The target is a DUF6894 domain-containing protein from Methylobacterium.

Target sequence: MPRYFFNIRDRTGLIDDPDGDEVASVAAVQVLAKAIVDDILGNPGTYGDPQAWQRRSFEITDETGDIVLVVPFDDRVADD

Starting nanobody, numbered sequentially along the chain: QVQLVESGGGLVQAGGSLRLSCAASGRDFRIVLMGWFRQAPGKEREFVAAINWINDKTYYADSVKGRFTISRDNAKNTVYLQMNSLKPEDTAVYYCAALATPRGGSPHSYSLYWGQGTQVTVSS

Structure prediction before any mutation:
Amino acid sequence: MPRYFFNIRDRTGLIDDPDGDEVASVAAVQVLAKAIVDDILGNPGTYGDPQAWQRRSFEITDETGDIVLVVPFDDRVADD
Amino acid sequence: QVQLVESGGGLVQAGGSLRLSCAASGRDFRIVLMGWFRQAPGKEREFVAAINWINDKTYYADSVKGRFTISRDNAKNTVYLQMNSLKPEDTAVYYCAALATPRGGSPHSYSLYWGQGTQVTVSS
Repeated sequence: MPRYFFNIRDRTGLIDDPDGDEVASVAAVQVLAKAIVDDILGNPGTYGDPQAWQRRSFEITDETGDIVLVVPFDDRVADD
Repeated sequence: QVQLVESGGGLVQAGGSLRLSCAASGRDFRIVLMGWFRQAPGKEREFVAAINWINDKTYYADSVKGRFTISRDNAKNTVYLQMNSLKPEDTAVYYCAALATPRGGSPHSYSLYWGQGTQVTVSS
């Protein structure tokens, strides 16, 4: 299965995902990324202020380093 | 570690129904999403359905919309796939998957876990 890296983009730069995950398709990657976003925003005791996270996005790359998907933490952009 | 156990597969006539179950077990983890993938012989594994454990939002592949329903048991780490109006092209090994993170984890500690698969065979 292909491997994808769930990198986090903020104003100061990109925080690389060191390991990635094997996922069958980009459509599945989007579902996983949205679930992680919901979990991070729903757990401020663990991850900090949700407003700070809402300025961030997942910048998801494949093994060649190409961006295959961008998933904002701002839920208005994710159509919901 | 997370362990996933599927059940409910079998042989069914076209037009029939089956219900798959998958129970997650283990300690020191939090599930954020559970779902189902399938793989027919000679084909790549494909996404079928998922449910967000936080907000109950559901996702379906276009090929199963209106026929399959994903749900969960609030008291258990268990996901269900109700499969109605089954077709021969639904024949595959169905794999349960869970996205989980350790308690006290970081934004990069989410991992995807897989079950062993259960066979669904739809005869014409």

All structures here are modeled and all outcomes computed, so read every effect on binding as a prediction rather than a measurement.

The first design makes the edit N52D in CDR2 and is expected to enhance affinity. In the starting nanobody, N52 hydrogen bonds to the target's D38. The aspartate keeps nearly the same shape and packs against D38, but it gives up the hydrogen bond and brings two negative charges close together. That would normally be a cost, so the contacts do not explain the gain. This design becomes the parent, the best so far and the base for further edits.

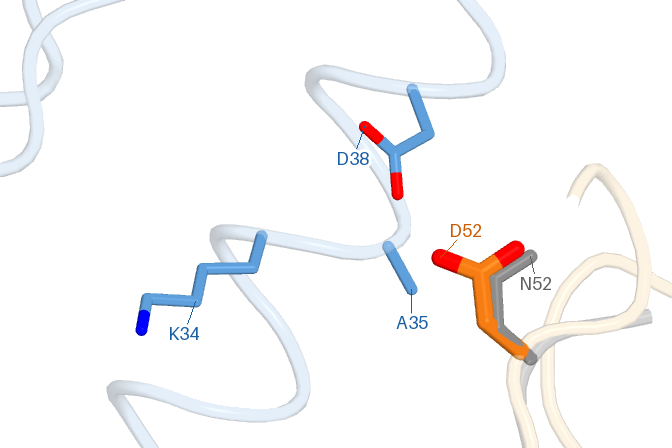
The N52D edit beside target residues K34, A35 and D38, with the old side chain in gray, the new one in orange and the target's residues in blue. The close-ups each come from a single predicted structure, whose polar contacts are dashed; the text follows the consensus of the predictions, so the two can differ.

Combining L33I in CDR1, I54M in CDR2, and G105F and P107F in CDR3 gives what is expected to be a weaker binder. The binder's L33 rests on three residues of a target helix, V31, L32 and A35, whereas isoleucine, which branches closer to the backbone, reaches only A35. M54 trades contact with the target's D39 for G42, and F105 stays peripheral. F107 picks up the target's I40 but loses Y47, while the neighboring binder residue H108 leaves the target's I8. Thinner packing on the helix is one plausible cause among several, and the parent is kept.

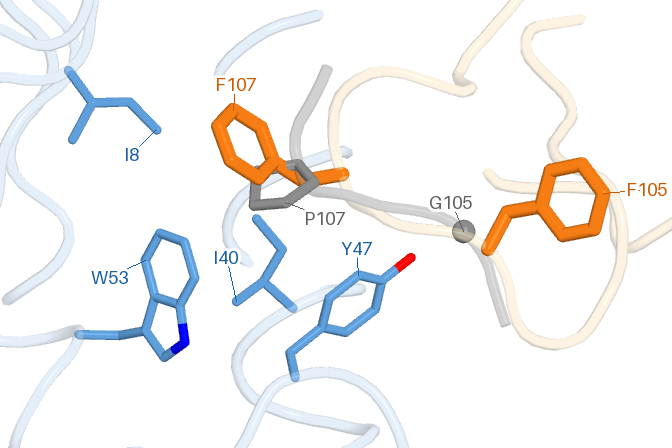
P107F and G105F, shown with the target's I8, I40, Y47 and W53.

With K57R in CDR2 and H108F in CDR3, predicted binding is improved. Neither lysine nor arginine at 57 holds a steady contact in this comparison. H108 packs on the target's I8, D17 and P18, and phenylalanine keeps all three while extending to I15 and D16. A larger, less polar ring seems suited to this surface, where two strand isoleucines meet a loop. That makes H108F the likelier contributor, although it is not tested alone. Both edits pass into the new parent.

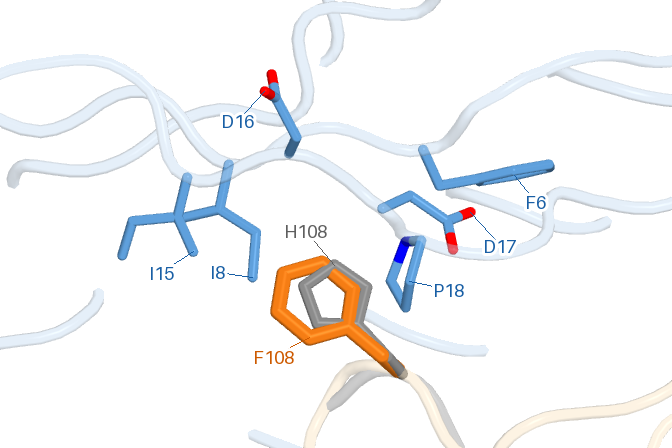
H108F among target residues F6, I8, I15, D16, D17 and P18.

The next design carries V32F in CDR1, D52L in CDR2, and G105N and Y110G in CDR3, and it scores far below the parent in predicted binding. The model cannot place it on the target with confidence, so there are no new contacts to read. In the parent, the binder's V32 packs on the target's D39, D52 lies near D38, and G105 is at the margin. Y110 packs on the target's I36 and D39 and hydrogen bonds to D39 and Y47. Removing that side chain is an obvious suspect, but the effect cannot be divided among the edits. None is retained.

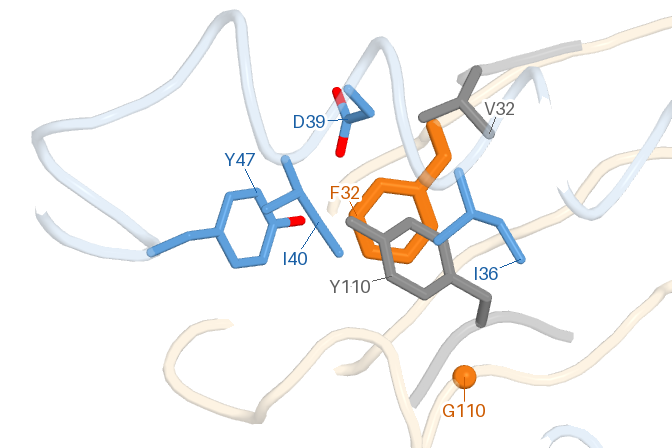
The sites of Y110G and V32F, with target residues I36, D39, I40 and Y47.

Pairing I54G in CDR2 with T101I in CDR3 is expected to reduce affinity sharply. I54 lies across the target's D38 and D39, and glycine leaves nothing to cover them. Position 101 only grazes the target with either side chain. Elsewhere, the binder's L33 loses the target's L32 and its P107 loses I8, while additions that include a salt bridge from binder R57 to D38 do not compensate. The lost packing at 54 is the more likely cause, since even acidic residues offer carbon surface for a nonpolar side chain to rest on. The parent stays.

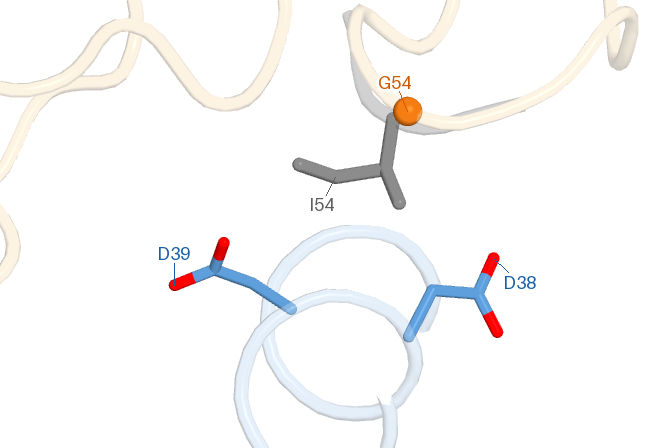
I54G next to the target's D38 and D39.

On its own, Y110L in CDR3 is predicted to be strongly deleterious. Leucine still packs on the target's I36, but it loses the packing on D39 and, having no hydroxyl, the hydrogen bonds to D39 and Y47. Other binder residues gain contacts, including a hydrogen bond from R30 to the target's Y47, without making up the difference. Because this edit is isolated, it shows that a hydrophobic side chain alone is not enough here in the model. The site appears to need tyrosine's reach and polar tip, and Y110 is kept.

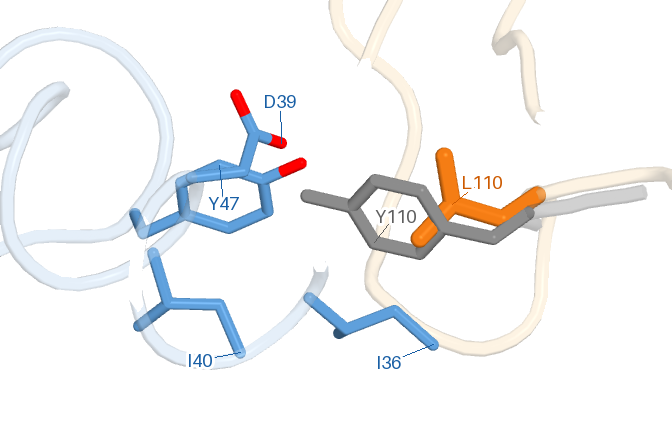
Y110L with the surrounding target residues I36, D39, I40 and Y47.

When T101I is combined with S106G, both in CDR3, predicted binding is essentially unchanged. Before and after, position 101 only brushes the target's D39 and Y47, and position 106 only brushes Y47. The binder's P107 stops packing on Y47 at no evident cost. The parent is not replaced, but the result suggests that T101I is tolerated, which points more firmly to I54G as the source of the earlier drop.

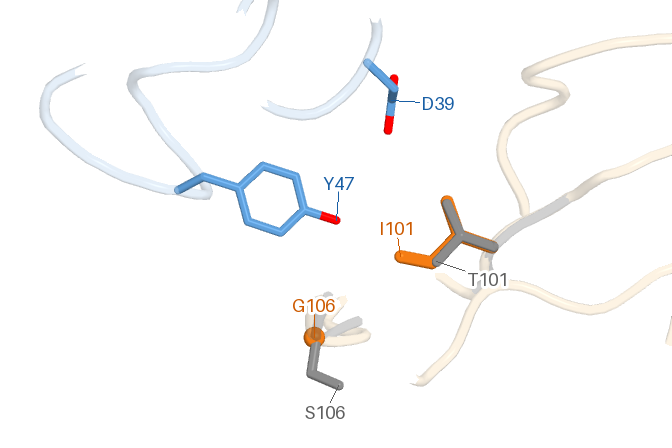
T101I and S106G near the target's D39 and Y47.

A design with I54V and Y59G in CDR2 and P107F and Y110K in CDR3 is expected to be a much weaker binder. V54 preserves the packing on the target's D38 and D39, but G59 gives up the contact with V31. F107 shifts from the target's Y47 and W53 toward I40 and F58, and the binder's F108 loses I8 and D16. K110, like leucine before it, holds only the target's I36, forming no salt bridge with D39 despite its charge. Losing Y110 could account for much of the fall, though the other edits may add to it. All are discarded.

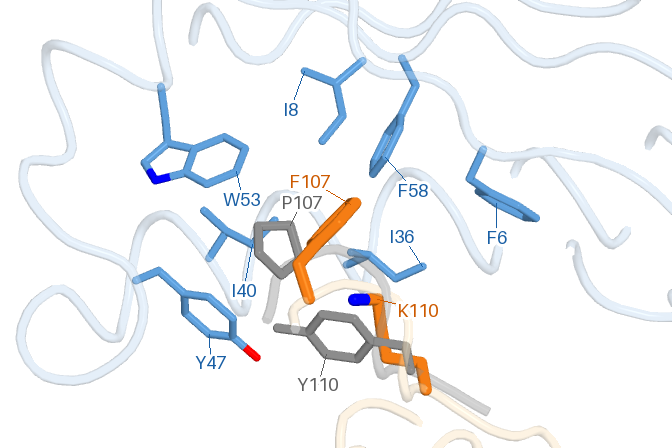
P107F and Y110K, shown with target residues F6, I8, I36, I40, Y47, W53 and F58.

Predicted binding is greatly reduced by L33I in CDR1 together with I54R in CDR2. I33 again keeps only A35 on the target helix. Arginine might seem a natural partner for the target's D38 and D39, yet R54 leaves both and packs on G42, and the binder's N55 loses its hydrogen bond to D38. The design thus loosens its hold at two places along the helix, and either could matter. The parent is unchanged.

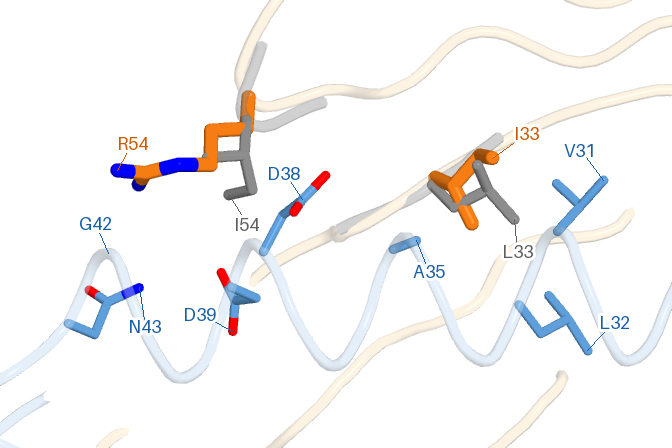
L33I and I54R along target residues V31, L32, A35, D38, D39, G42 and N43.

The single CDR2 edit D52R scores far below the parent in predicted affinity. It replaces the like-charge pairing with a salt bridge to the target's D38, and the binder's R57 gains another with the target's D80. However, the binder's I54 comes off D38 and D39, and N55 loses its hydrogen bond to D38. The long arginine probably displaces its neighbors, whereas the shorter asparagine and aspartate leave them in place. Fit within CDR2 seems to outweigh charge complementarity, and D52 remains.

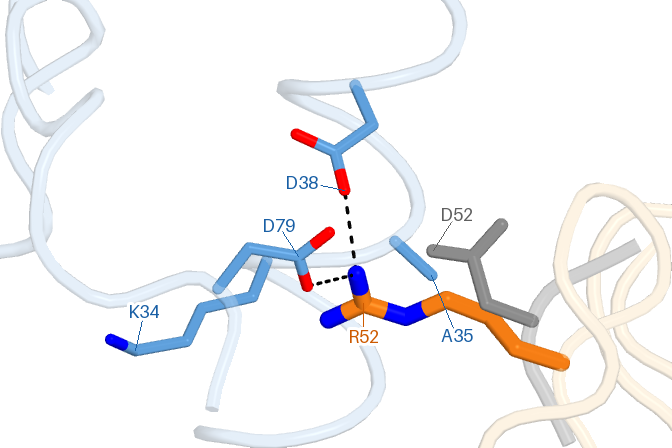
D52R with the target's K34, A35, D38 and D79.

Y59Q in CDR2 plus G105N in CDR3 is expected to reduce affinity. The Y59 ring packs on the target's V31, while glutamine makes only glancing contact with V31 and K34. Position 105 remains at the edge of the site. The binder's framework residue F47 moves onto V31, but its L33 loses the target's L32 and its F37 loses A24. Weaker nonpolar packing around this end of the helix is a reasonable reading, and neither edit is carried forward.

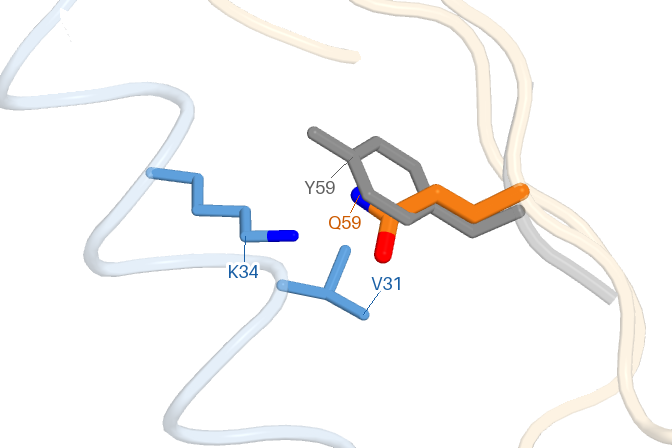
Y59Q beside the target's V31 and K34.

Together, D28G in CDR1 and R103Y, S106G and S111R in CDR3 are predicted to be beneficial. Binder positions 28 and 103 have no stable contact before or after, and 106 still only skims the target's Y47. The clearest change is at 111, where serine sits loosely near the target's D21 and arginine forms a salt bridge with D19. The backbone of the binder's L112 also gains a hydrogen bond to D21, while P107 releases Y47. A long, positive side chain suits this acidic target loop, so S111R is the likeliest contributor, though it is not isolated. The whole set enters the new parent.

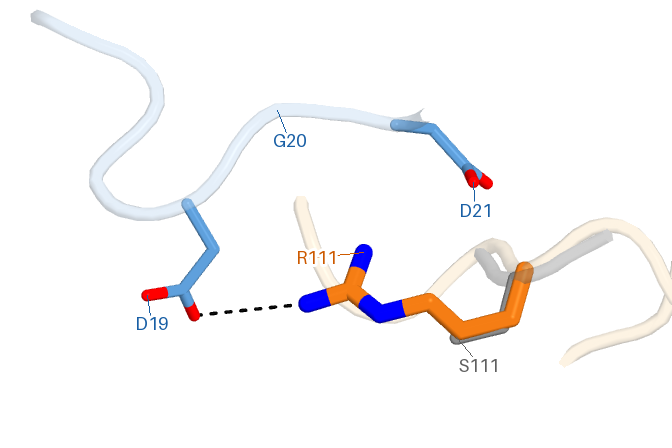
S111R at the target loop containing D19, G20 and D21.

The CDR3 edits G106I, P107W, F108N and R111K yield a design expected to be a weaker binder. I106 stays peripheral, and W107 adds the target's I15 to its contacts with I8 and W53. N108, however, abandons the broad patch covered by phenylalanine and keeps just a light touch on P18. K111 retains the positive charge but not the salt bridge to the target's D19, and the binder's L112 loses its backbone hydrogen bond to D21. The losses at 108 and 111 probably outweigh the extra contact at 107, and the parent stands.

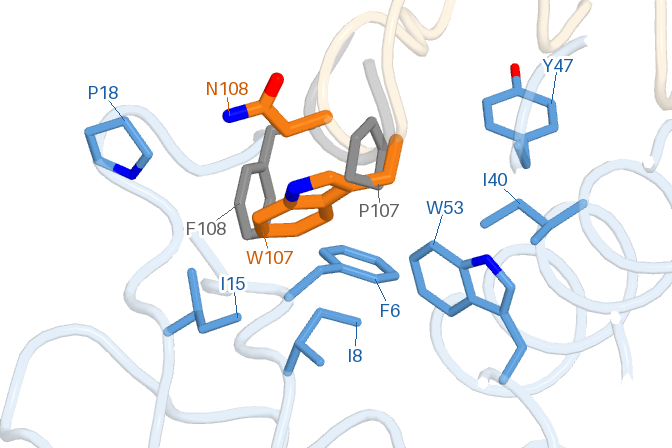
P107W and F108N among target residues F6, I8, I15, P18, I40, Y47 and W53.

For N55R in CDR2 with R111N in CDR3, predicted binding is reduced. R55 replaces a hydrogen bond to the target's D38 with packing and a salt bridge, and it also hydrogen bonds to the backbone of the target's D75. N111 loses the salt bridge to D19, and the bond between the binder's L112 backbone and D21 disappears again. The hold on the acidic loop may be worth more than the gains at 55, although the effect of N55R alone is unknown. Neither edit is kept.

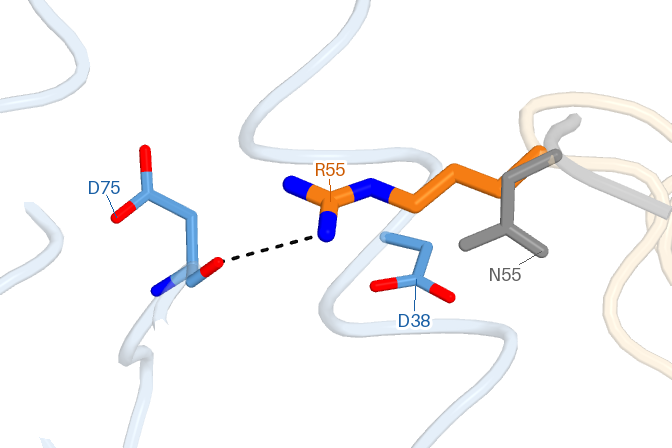
N55R with the target's D38 and D75.

L99F in CDR3 is predicted to be neutral. Phenylalanine packs on the same target residues as leucine, L32 and I36, so the larger side chain finds no new partner. The binder's Y110 loses packing on the target's I40 and Y47 but keeps its hydrogen bonds. The site appears to accept either hydrophobic residue, and the parent retains leucine.

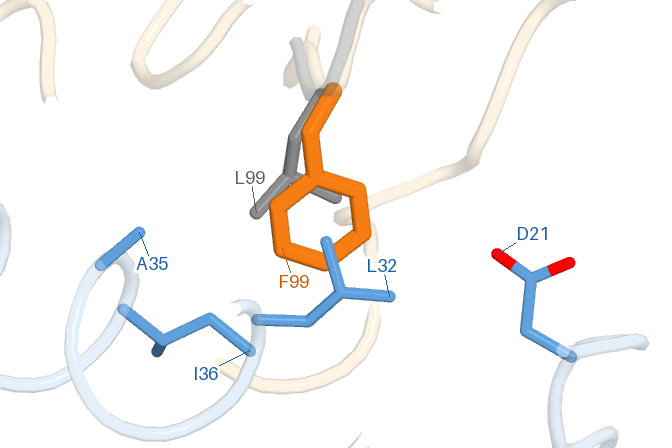
L99F near target residues D21, L32, A35 and I36.

Introducing G105V, G106L, P107I and L112P into CDR3 is expected to reduce affinity substantially. V105 and L106 contribute little contact, while I107 keeps the target's I8 and W53 and adds Y47. Proline at 112 has no backbone NH to donate, and it loses both the hydrogen bond to the target's D21 and the packing on L32. The binder's F37 and Y110 also shed some packing. Replacing two glycines and moving a proline may distort the loop, in addition to the direct loss at 112. The edits are dropped.

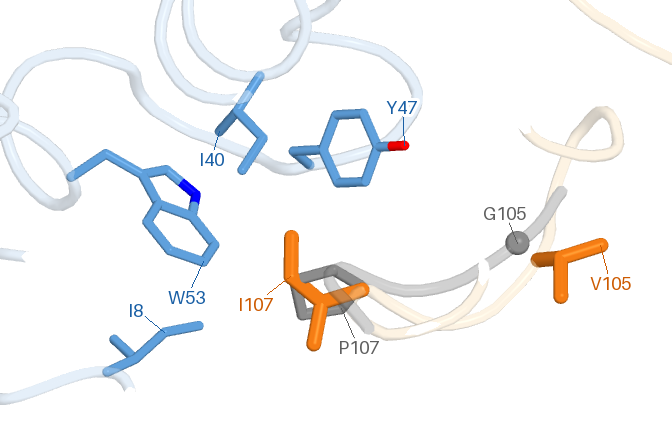
P107I and G105V with the target's I8, I40, Y47 and W53.

With L33Y in CDR1 and P107D in CDR3, the design scores far below the parent in predicted binding. Y33 keeps the target's V31 and A35 and adds L32, so it shows no obvious loss. D107 no longer engages the target's I8 and W53, and the binder's F108 shifts toward I40 and W53, leaving I15, D16 and D17. A charged side chain is probably a poor match for this nonpolar patch, although a cost from the bulkier Y33 cannot be excluded. The parent is retained.

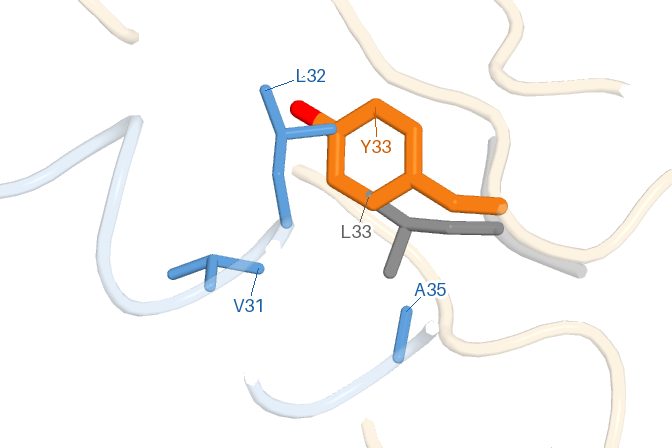
L33Y against the target's V31, L32 and A35.

The best design overall is that parent, which carries D28G, N52D, K57R, R103Y, S106G, H108F and S111R. It has a confidently modeled interface and is expected to be a much stronger binder than the starting nanobody.

Final sequence: QVQLVESGGGLVQAGGSLRLSCAASGRGFRIVLMGWFRQAPGKEREFVAAIDWINDRTYYADSVKGRFTISRDNAKNTVYLQMNSLKPEDTAVYYCAALATPYGGGPFSYRLYWGQGTQVTVSS

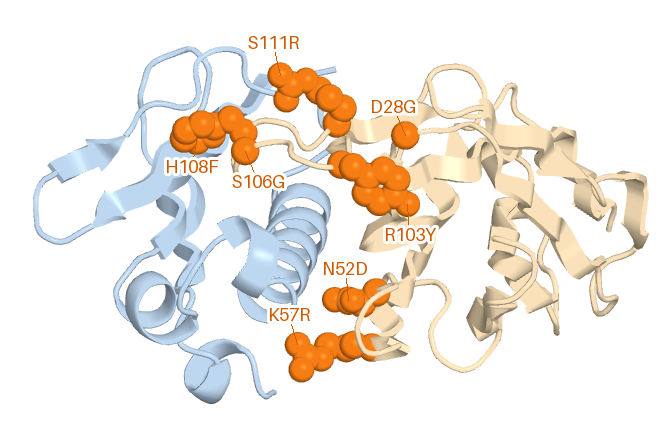
The whole final complex, with the target in pale blue, the binder in pale orange and the side chains that differ from the start as orange spheres.

The predictions favor a binder that covers the target helix from V31 to I40 while CDR3 reaches the neighboring nonpolar patch and acidic loop. The firmest requirement is tyrosine at binder position 110, packing on the target's I36 and hydrogen bonding to D39 and Y47. Leucine at 33, tyrosine at 59 and leucine or phenylalanine at 99 cover the helix's nonpolar face, supported by the binder's framework residues F37 and F47. Around the target's D38 and D39, the favored binder arrangement is a short side chain at 52, preferably aspartate, with isoleucine at 54, N55 as a hydrogen-bond partner and R30 forming a salt bridge.

In CDR3, the predictions favor proline at 107 against the target's I8 and W53, phenylalanine at 108 across I8 and I15 through P18, arginine at 111 for D19, and leucine at 112 with its backbone available to D21. These preferences are less certain because they come from combined edits.

The models argue against replacing Y110 or putting arginine at 52, and, more tentatively, against removing the side chain at 54, isoleucine at 33, small polar residues at 107 or 108, and proline at 112. Although the target surface is acidic, added positive charge appears to help only where it leaves the surrounding packing and hydrogen bonds largely intact.